User: The target is a tropomodulin-2-like protein from Anneissia japonica: MEPENNLDVDKALKQVQENDPELTSLNMNNIKNIPIPTLISLSEALHKNTHLKTLSMASTDLTDRIAKALGEAIEANTALTCLNLESNFITGTGIQAIMKALLNNETLSELRIANQ

The starting design is an 81-residue minibinder: QKVVFDKDKILRIIITKEELALLEEGMEGLEGILAVVAARKGDKNIEEELKKVKTPEELLELVLEKAKKSPVKIIDKEDEQ

In silico complex, binder last:
Amino acid sequence: MEPENNLDVDKALKQVQENDPELTSLNMNNIKNIPIPTLISLSEALHKNTHLKTLSMASTDLTDRIAKALGEAIEANTALTCLNLESNFITGTGIQAIMKALLNNETLSELRIANQ
Amino acid sequence: QKVVFDKDKILRIIITKEELALLEEGMEGLEGILAVVAARKGDKNIEEELKKVKTPEELLELVLEKAKKSPVKIIDKEDEQ
């Protein structure tokens, strides 16, 4: 049985968008039913965020659409070092999109993609 | 845009053996991983070696072989501490 995650997603998104220097780790694990526009906005906010080091989104029902958006963000982002995407619905297509972004990123040091 | 990779910077990719096998079916995932491994190694011959690959199983073998001596560490989740 997985623990509930009580994160205020909208507050966290605003913090990422505003480049809040105190938000260095964001754990969104196990949060279901996050609206797709919110997930896209989070990915877009990562493009210019310089403080977030760890983003965990395990078991959040992600698909290739969000994996592609995260890949585009990773290509531009130079702060994020750990990305956890375990236990989602990402296929080889989404993995390829993330890998293509990693051709232009050397800051990420851990990518967790198990249990898709 | 070319990125010149620092070979001292490590990328850990955590995946299961089962998922690596499933990536054989579409090959896109394995091709993506191979590209990153080759880029991180500075492997200039990867295109020639890829032309010799005829099956998805051969592609997986190539990915794993190239990763062995590369800054990209492909780690089976079940082998984590």

How does it sit on the target?

Model: A binder strand, L11 to I15, pairs through its backbone with the target's S109 to A114. The binder's I13, I33 and V36 gather around target M99, its N-terminal loop runs along target L103 to E106, and its E19 meets target N115 and Q116. All structures and binding effects here are computed, not measured.

User: Binder D8 sits in a loop with no stable target contact. Is it correct to say that D8N is predicted to outperform the starting design?

Model: No, predicted performance is on par. N8 makes no lasting contact either, so this charge seems unimportant. The starting design remains the current lead.

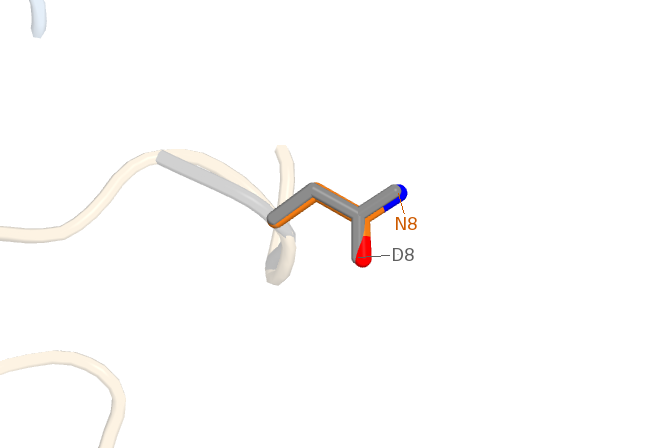
D8N, with no target residue near enough to draw; close-ups show the old side chain in gray, the new in orange and target residues in blue. Here and below, any dashes link polar atoms that lie close in one sampled model; a bond that most other predictions lack is treated as absent in the text.

User: Binder R12 forms a salt bridge with target E110, while the helical E19 and V36 touch target N115/Q116 and M99/L103, respectively. Assuming R12T+E19T+V36T were built, would it beat the current lead?

Model: Probably not; it is predicted to fall far short. T12 keeps the strand pairing without the salt bridge, T19 keeps its hydrogen bonds, and T36 loses its hydrophobic contacts. The pose shifts, and binder F5 and D6 disengage. A polar threonine may suit the M99/L103 patch poorly, but no mutation is isolated here.

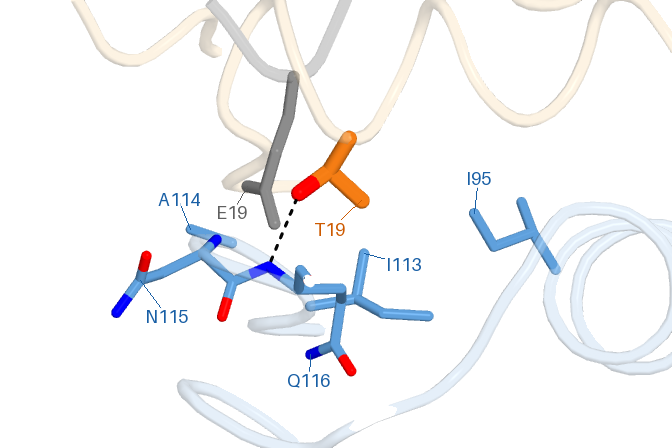
E19T beside target I95 and I113 to Q116.

User: In the binder's N-terminal loop, F5 rests against target L103 and E106. Does F5W sacrifice binding strength?

Model: Yes, predicted strength is sacrificed. W5 keeps both partners and adds target N105, so the contacts don't explain the loss. The larger ring may simply fit less comfortably.

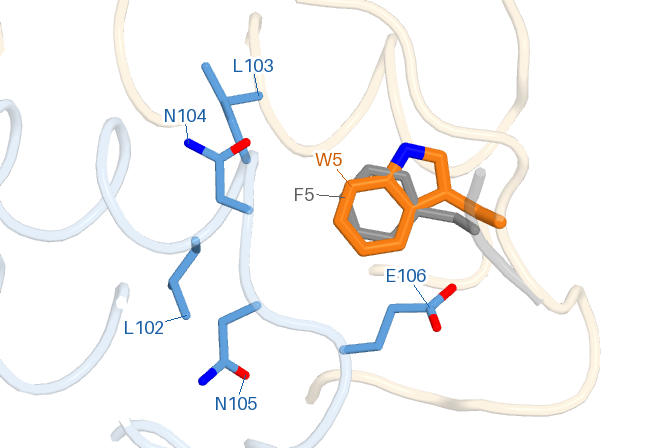
F5W with target L102 to E106.

User: Next door, binder D6 makes a backbone hydrogen bond to target E106. Is the interaction likely to be reinforced by D6E?

Model: No, it is predicted to be undermined. The hydrogen bond survives, but the longer side chain brings its negative charge near E106, which suggests repulsion.

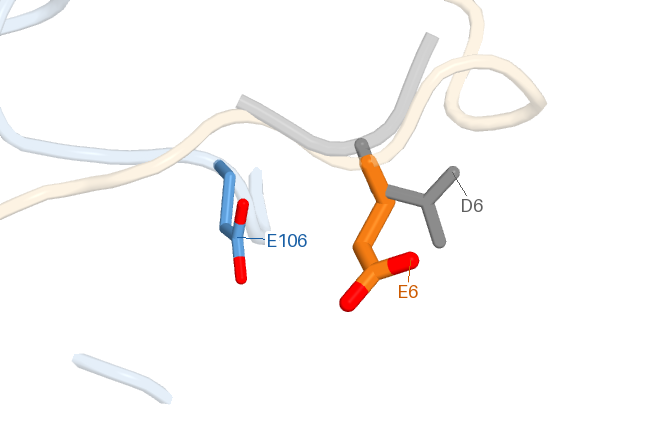
D6E beside target E106.

User: E19, in the binder's first helix, leans on target N115 and Q116 and hydrogen-bonds to their backbone. What is the expected binding outcome of E19S?

Model: Binding is expected to be unchanged. Serine keeps the hydrogen bonds and gives up the packing, so glutamate's length and charge appear dispensable. The current lead keeps E19.

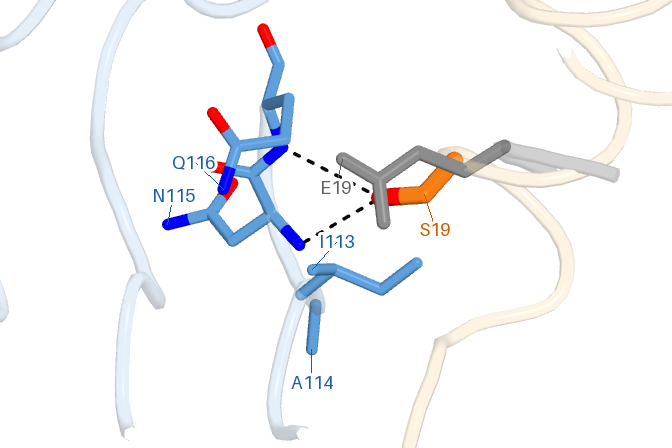
E19S with target I113 to Q116.

User: Q1, at the binder's tip, only grazes target N104. Is it correct to expect Q1S to outperform the current lead?

Model: No, the two are on par in the predictions. S1 has no persistent contact, and there was probably little to lose.

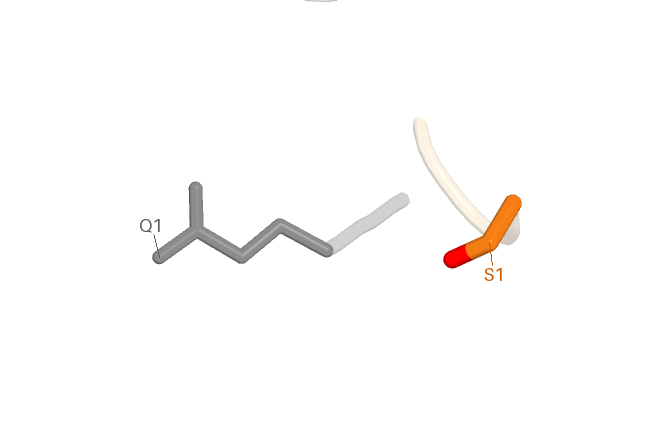
Q1S, with the old binder laid onto the new pose and no target residue near enough to draw.

User: I13, in the middle of the binder's strand, touches target M99 and I113. If I13W were built, would it beat the current lead?

Model: Probably not; predicted binding falls far short. No reliable pose emerges, so there are no new contacts to read. Tryptophan is plausibly too bulky for the hydrophobic space beside the paired strands.

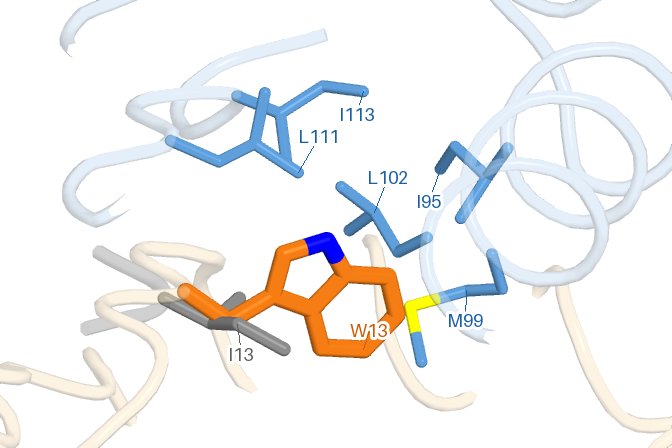
I13W among target I95, M99, L102, L111 and I113.

User: Binder F5 contacts target L103 and E106, loop residue I10 brushes target L108 and S109, and helical E31 skims target Q96. Does F5Y+I10N+E31R sacrifice binding strength?

Model: Yes, modelled strength drops. N10 stays marginal, Y5 and R31 hold no stable contact, and binder D6 loses its hydrogen bond. Together with F5W, this suggests that position 5 prefers phenylalanine, though the other mutations may contribute.

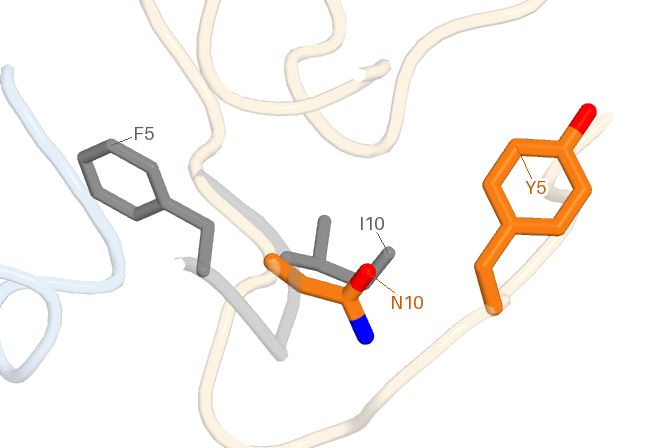
F5Y and I10N, with the old binder laid onto the new pose and no target residue near enough to draw.

User: V3, in the binder's N-terminal loop, touches target N104. Is V3I likely to reinforce the interaction?

Model: Yes, it is predicted to be reinforced. I3 reaches target N104, N105 and E106, and binder K2 gains a backbone hydrogen bond to N104, although binder R40 loses one to N105. The extra carbon seems to seat the loop more fully. This candidate becomes the current lead.

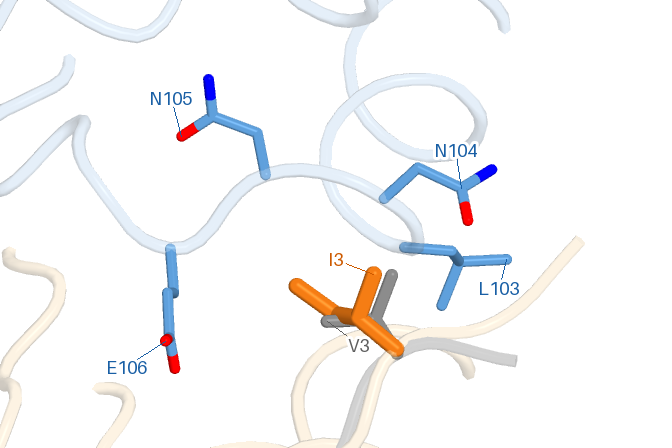
V3I against target L103 to E106.

User: Binder F5 lies against target L103 and E106, while strand residues L11 and I15 meet target S109 and I113, respectively. What is the expected outcome of F5I+L11S+I15K?

Model: Greatly diminished binding is expected. S11 and K15 lose their contacts, the pose shifts, I5 moves to target I113, and binder I3 leaves target N104 and N105. Putting polar side chains at two hydrophobic strand positions may unseat the binder, but the effect of F5I can't be separated out.

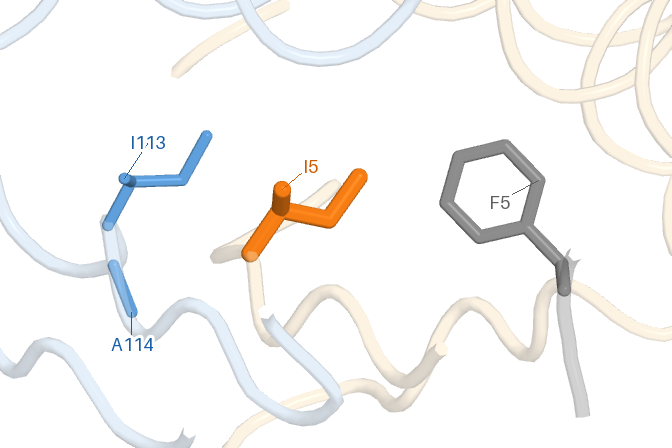
F5I near target I113 and A114, with the old binder laid onto the new pose.

User: Binder R12 pairs with the backbone of target S109 and L111 and forms a salt bridge with E110. Is it correct to say that R12F is predicted to outperform the current lead?

Model: No, computed performance is on par. F12 loses the salt bridge but keeps the backbone bonds, which appear to matter more than the side chain here. R12 stays.

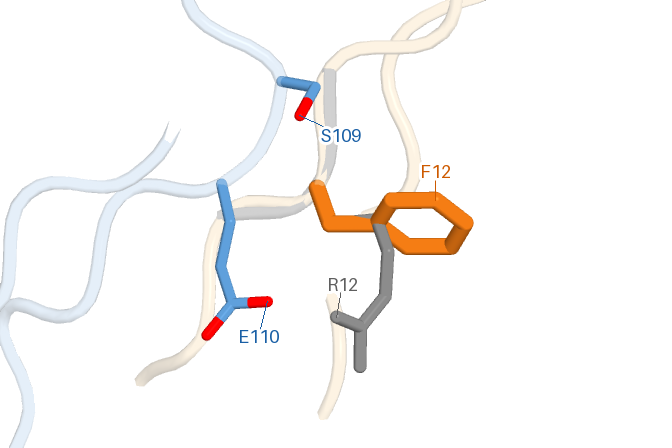
R12F beside target S109 and E110.

User: Binder L11, E19 and loop residue L23 touch target S109, Q116 and I95, respectively. Assuming L11F+E19W+L23W were built, would it beat the current lead?

Model: Probably not; they are predicted to be even. F11 spreads over target L102 and L108 to L111, W19 lies on N115 and Q116, and W23 reaches G92, I95 and Q116. However, position 19 loses its hydrogen bonding and binder V36 leaves target L103. Gains and losses may cancel, and the candidate isn't carried forward.

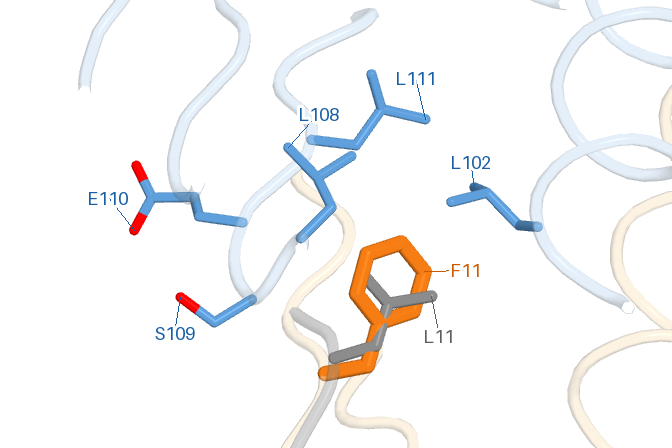
L11F with target L102 and L108 to L111.

User: E57, in the binder's fourth helix, has no lasting target contact. Does E57A sacrifice binding strength?

Model: No, predicted strength is preserved, presumably because alanine doesn't engage the target either. The current lead is unchanged.

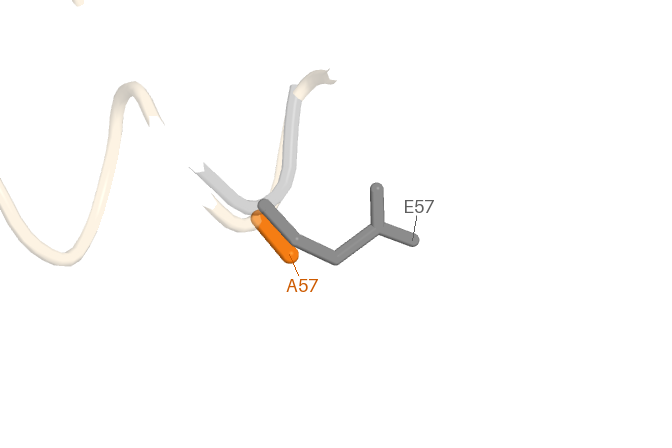
E57A, with no target residue near enough to draw.

User: Binder K2 has a backbone hydrogen bond to target N104, I10 brushes target L108 and S109, and helical G32 just reaches target Q96 and M99. Is K2R+I10Y+G32H likely to reinforce the interaction?

Model: No, it is predicted to be severely undermined. H32 presses against target Q96, M99 and K100, and Y10 stays peripheral, but binder R2 and I3 both come away from the target. Losing that loop's grip may outweigh the new contacts, though which mutation causes it is unclear.

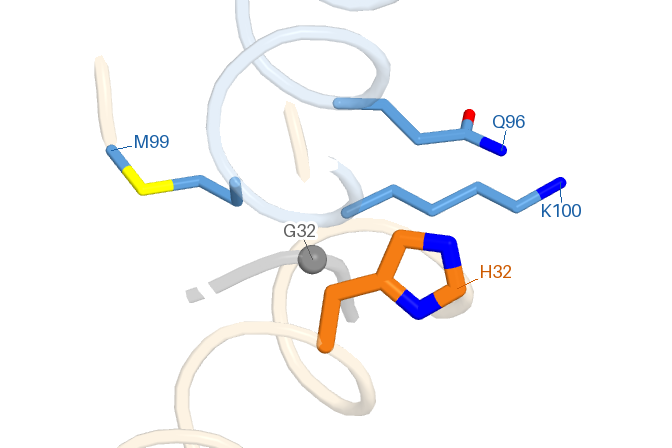
G32H facing target Q96, M99 and K100.

User: Binder I3 covers target N104 to E106, D6 hydrogen-bonds to target E106, and I13 meets target M99 and I113. What is the expected outcome of I3Q+D6R+I13V?

Model: Much weaker binding is expected. R6 forms a salt bridge with E106, but binder K9 loses its own. Q3 disengages, and V13 keeps I113 without reaching M99. Lost packing at positions 3 and 13 is a plausible cause, though neither is isolated.

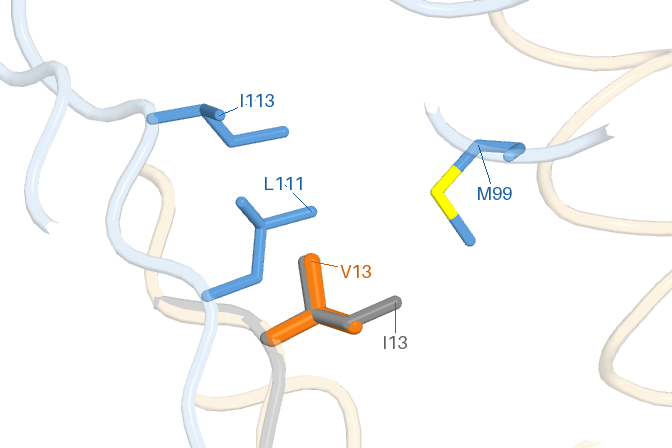
I13V with target M99, L111 and I113.

User: Binder I14 pairs with the target strand and lies across its E110 and R112. Binder E19 bonds to target Q116, and helical R40 grazes target N105 and E106. Is it correct to expect I14K+E19K+R40K to outperform the current lead?

Model: No, it is predicted to underperform by a wide margin. K14 keeps the pairing and gains a salt bridge to E110, but sits near the positive R112. K19 loses contact, K40 bonds to the backbone of target L102 and N105, and binder K2 and I3 slip off target N104. Repulsion and the lost contacts could each contribute.

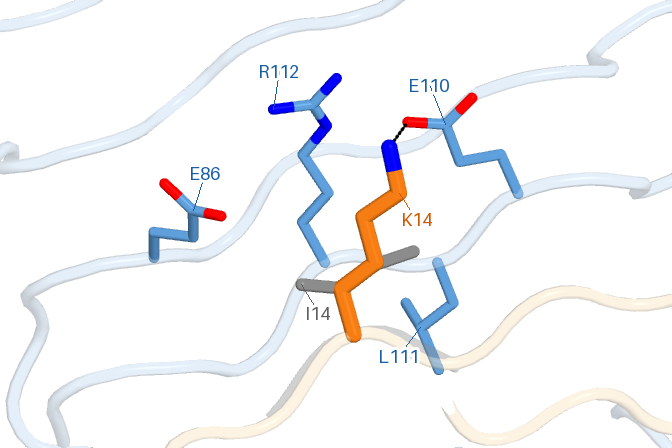
I14K among target E86, E110, L111 and R112.

User: Binder E28, in the second helix, hydrogen-bonds to target T93 and touches Q96. The binder's loop residue E24 and fourth-helix E61 have no stable contact. If E24P+E28P+E61A were built, would it beat the current lead?

Model: Most likely, yes; predicted binding improves. P24 rests on target T91 and makes a backbone hydrogen bond with G92, while P28 only skims G92 and Q96, and A61 stays uninvolved. Binder E25 also reaches G92, and binder T16 bonds to the backbone of target N115. Proline restricts the backbone and may hold this region in a suitable shape, but the credit belongs to the set. This candidate becomes the current lead.

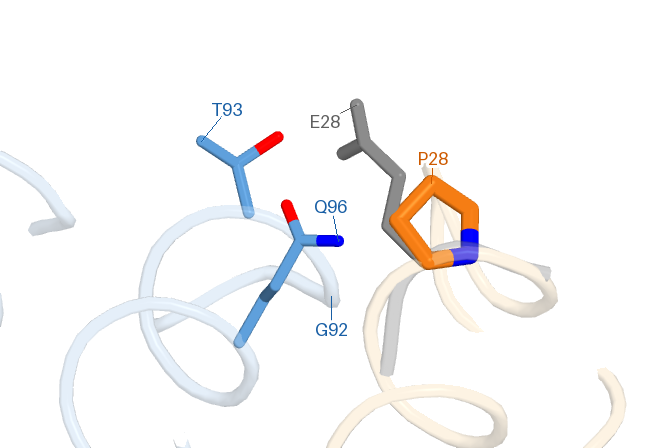
E28P near target G92, T93 and Q96.

User: Which design is best overall?

Model: It carries V3I+E24P+E28P+E61A and is predicted to bind far better than the start, with a confidently modelled interface. Its sequence is: QKIVFDKDKILRIIITKEELALLPEGMPGLEGILAVVAARKGDKNIEEELKKVKTPEELLALVLEKAKKSPVKIIDKEDEQ

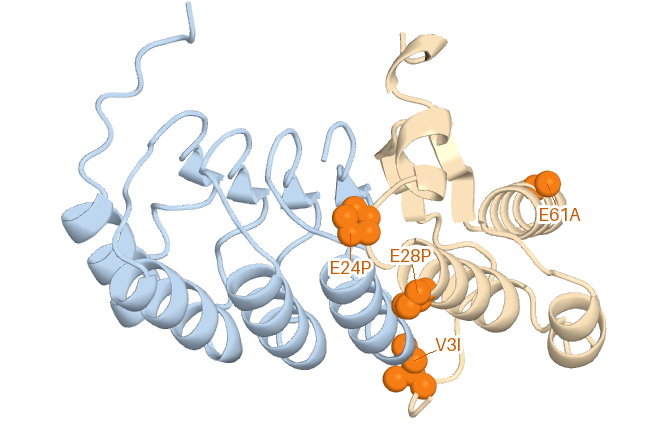
The final complex, with the target in pale blue, the binder in pale orange and side chains that differ from the start as orange spheres.

User: What does this target want from a binder?

Model: The predictions favor a strand whose backbone, at binder positions 12 and 14, pairs with target S109 to A114. Position 12 accepts arginine or phenylalanine, while the best design keeps isoleucine at 13, 14 and 15. Medium-sized hydrophobic side chains at binder 13, 15, 33 and 36 cover the patch formed by target I95, M99, L103 and I113.

Along target L103 to E106, they favor isoleucine at binder position 3, phenylalanine at 5 and the short aspartate at 6, with K9 supplying a salt bridge. Near target T91 and G92, they favor prolines at binder 24 and 28, though these appear only together and with E61A. At binder 19, either glutamate or serine can bond to the target backbone.

They disfavor tryptophan at binder 5 or 13 and glutamate at 6. Less certainly, since the evidence comes from combined mutations, they disfavor polar or charged replacements at 3, 11, 14, 15 and 36. Extra contacts or a new salt bridge don't by themselves improve predicted binding, especially when the N-terminal loop loses its hold.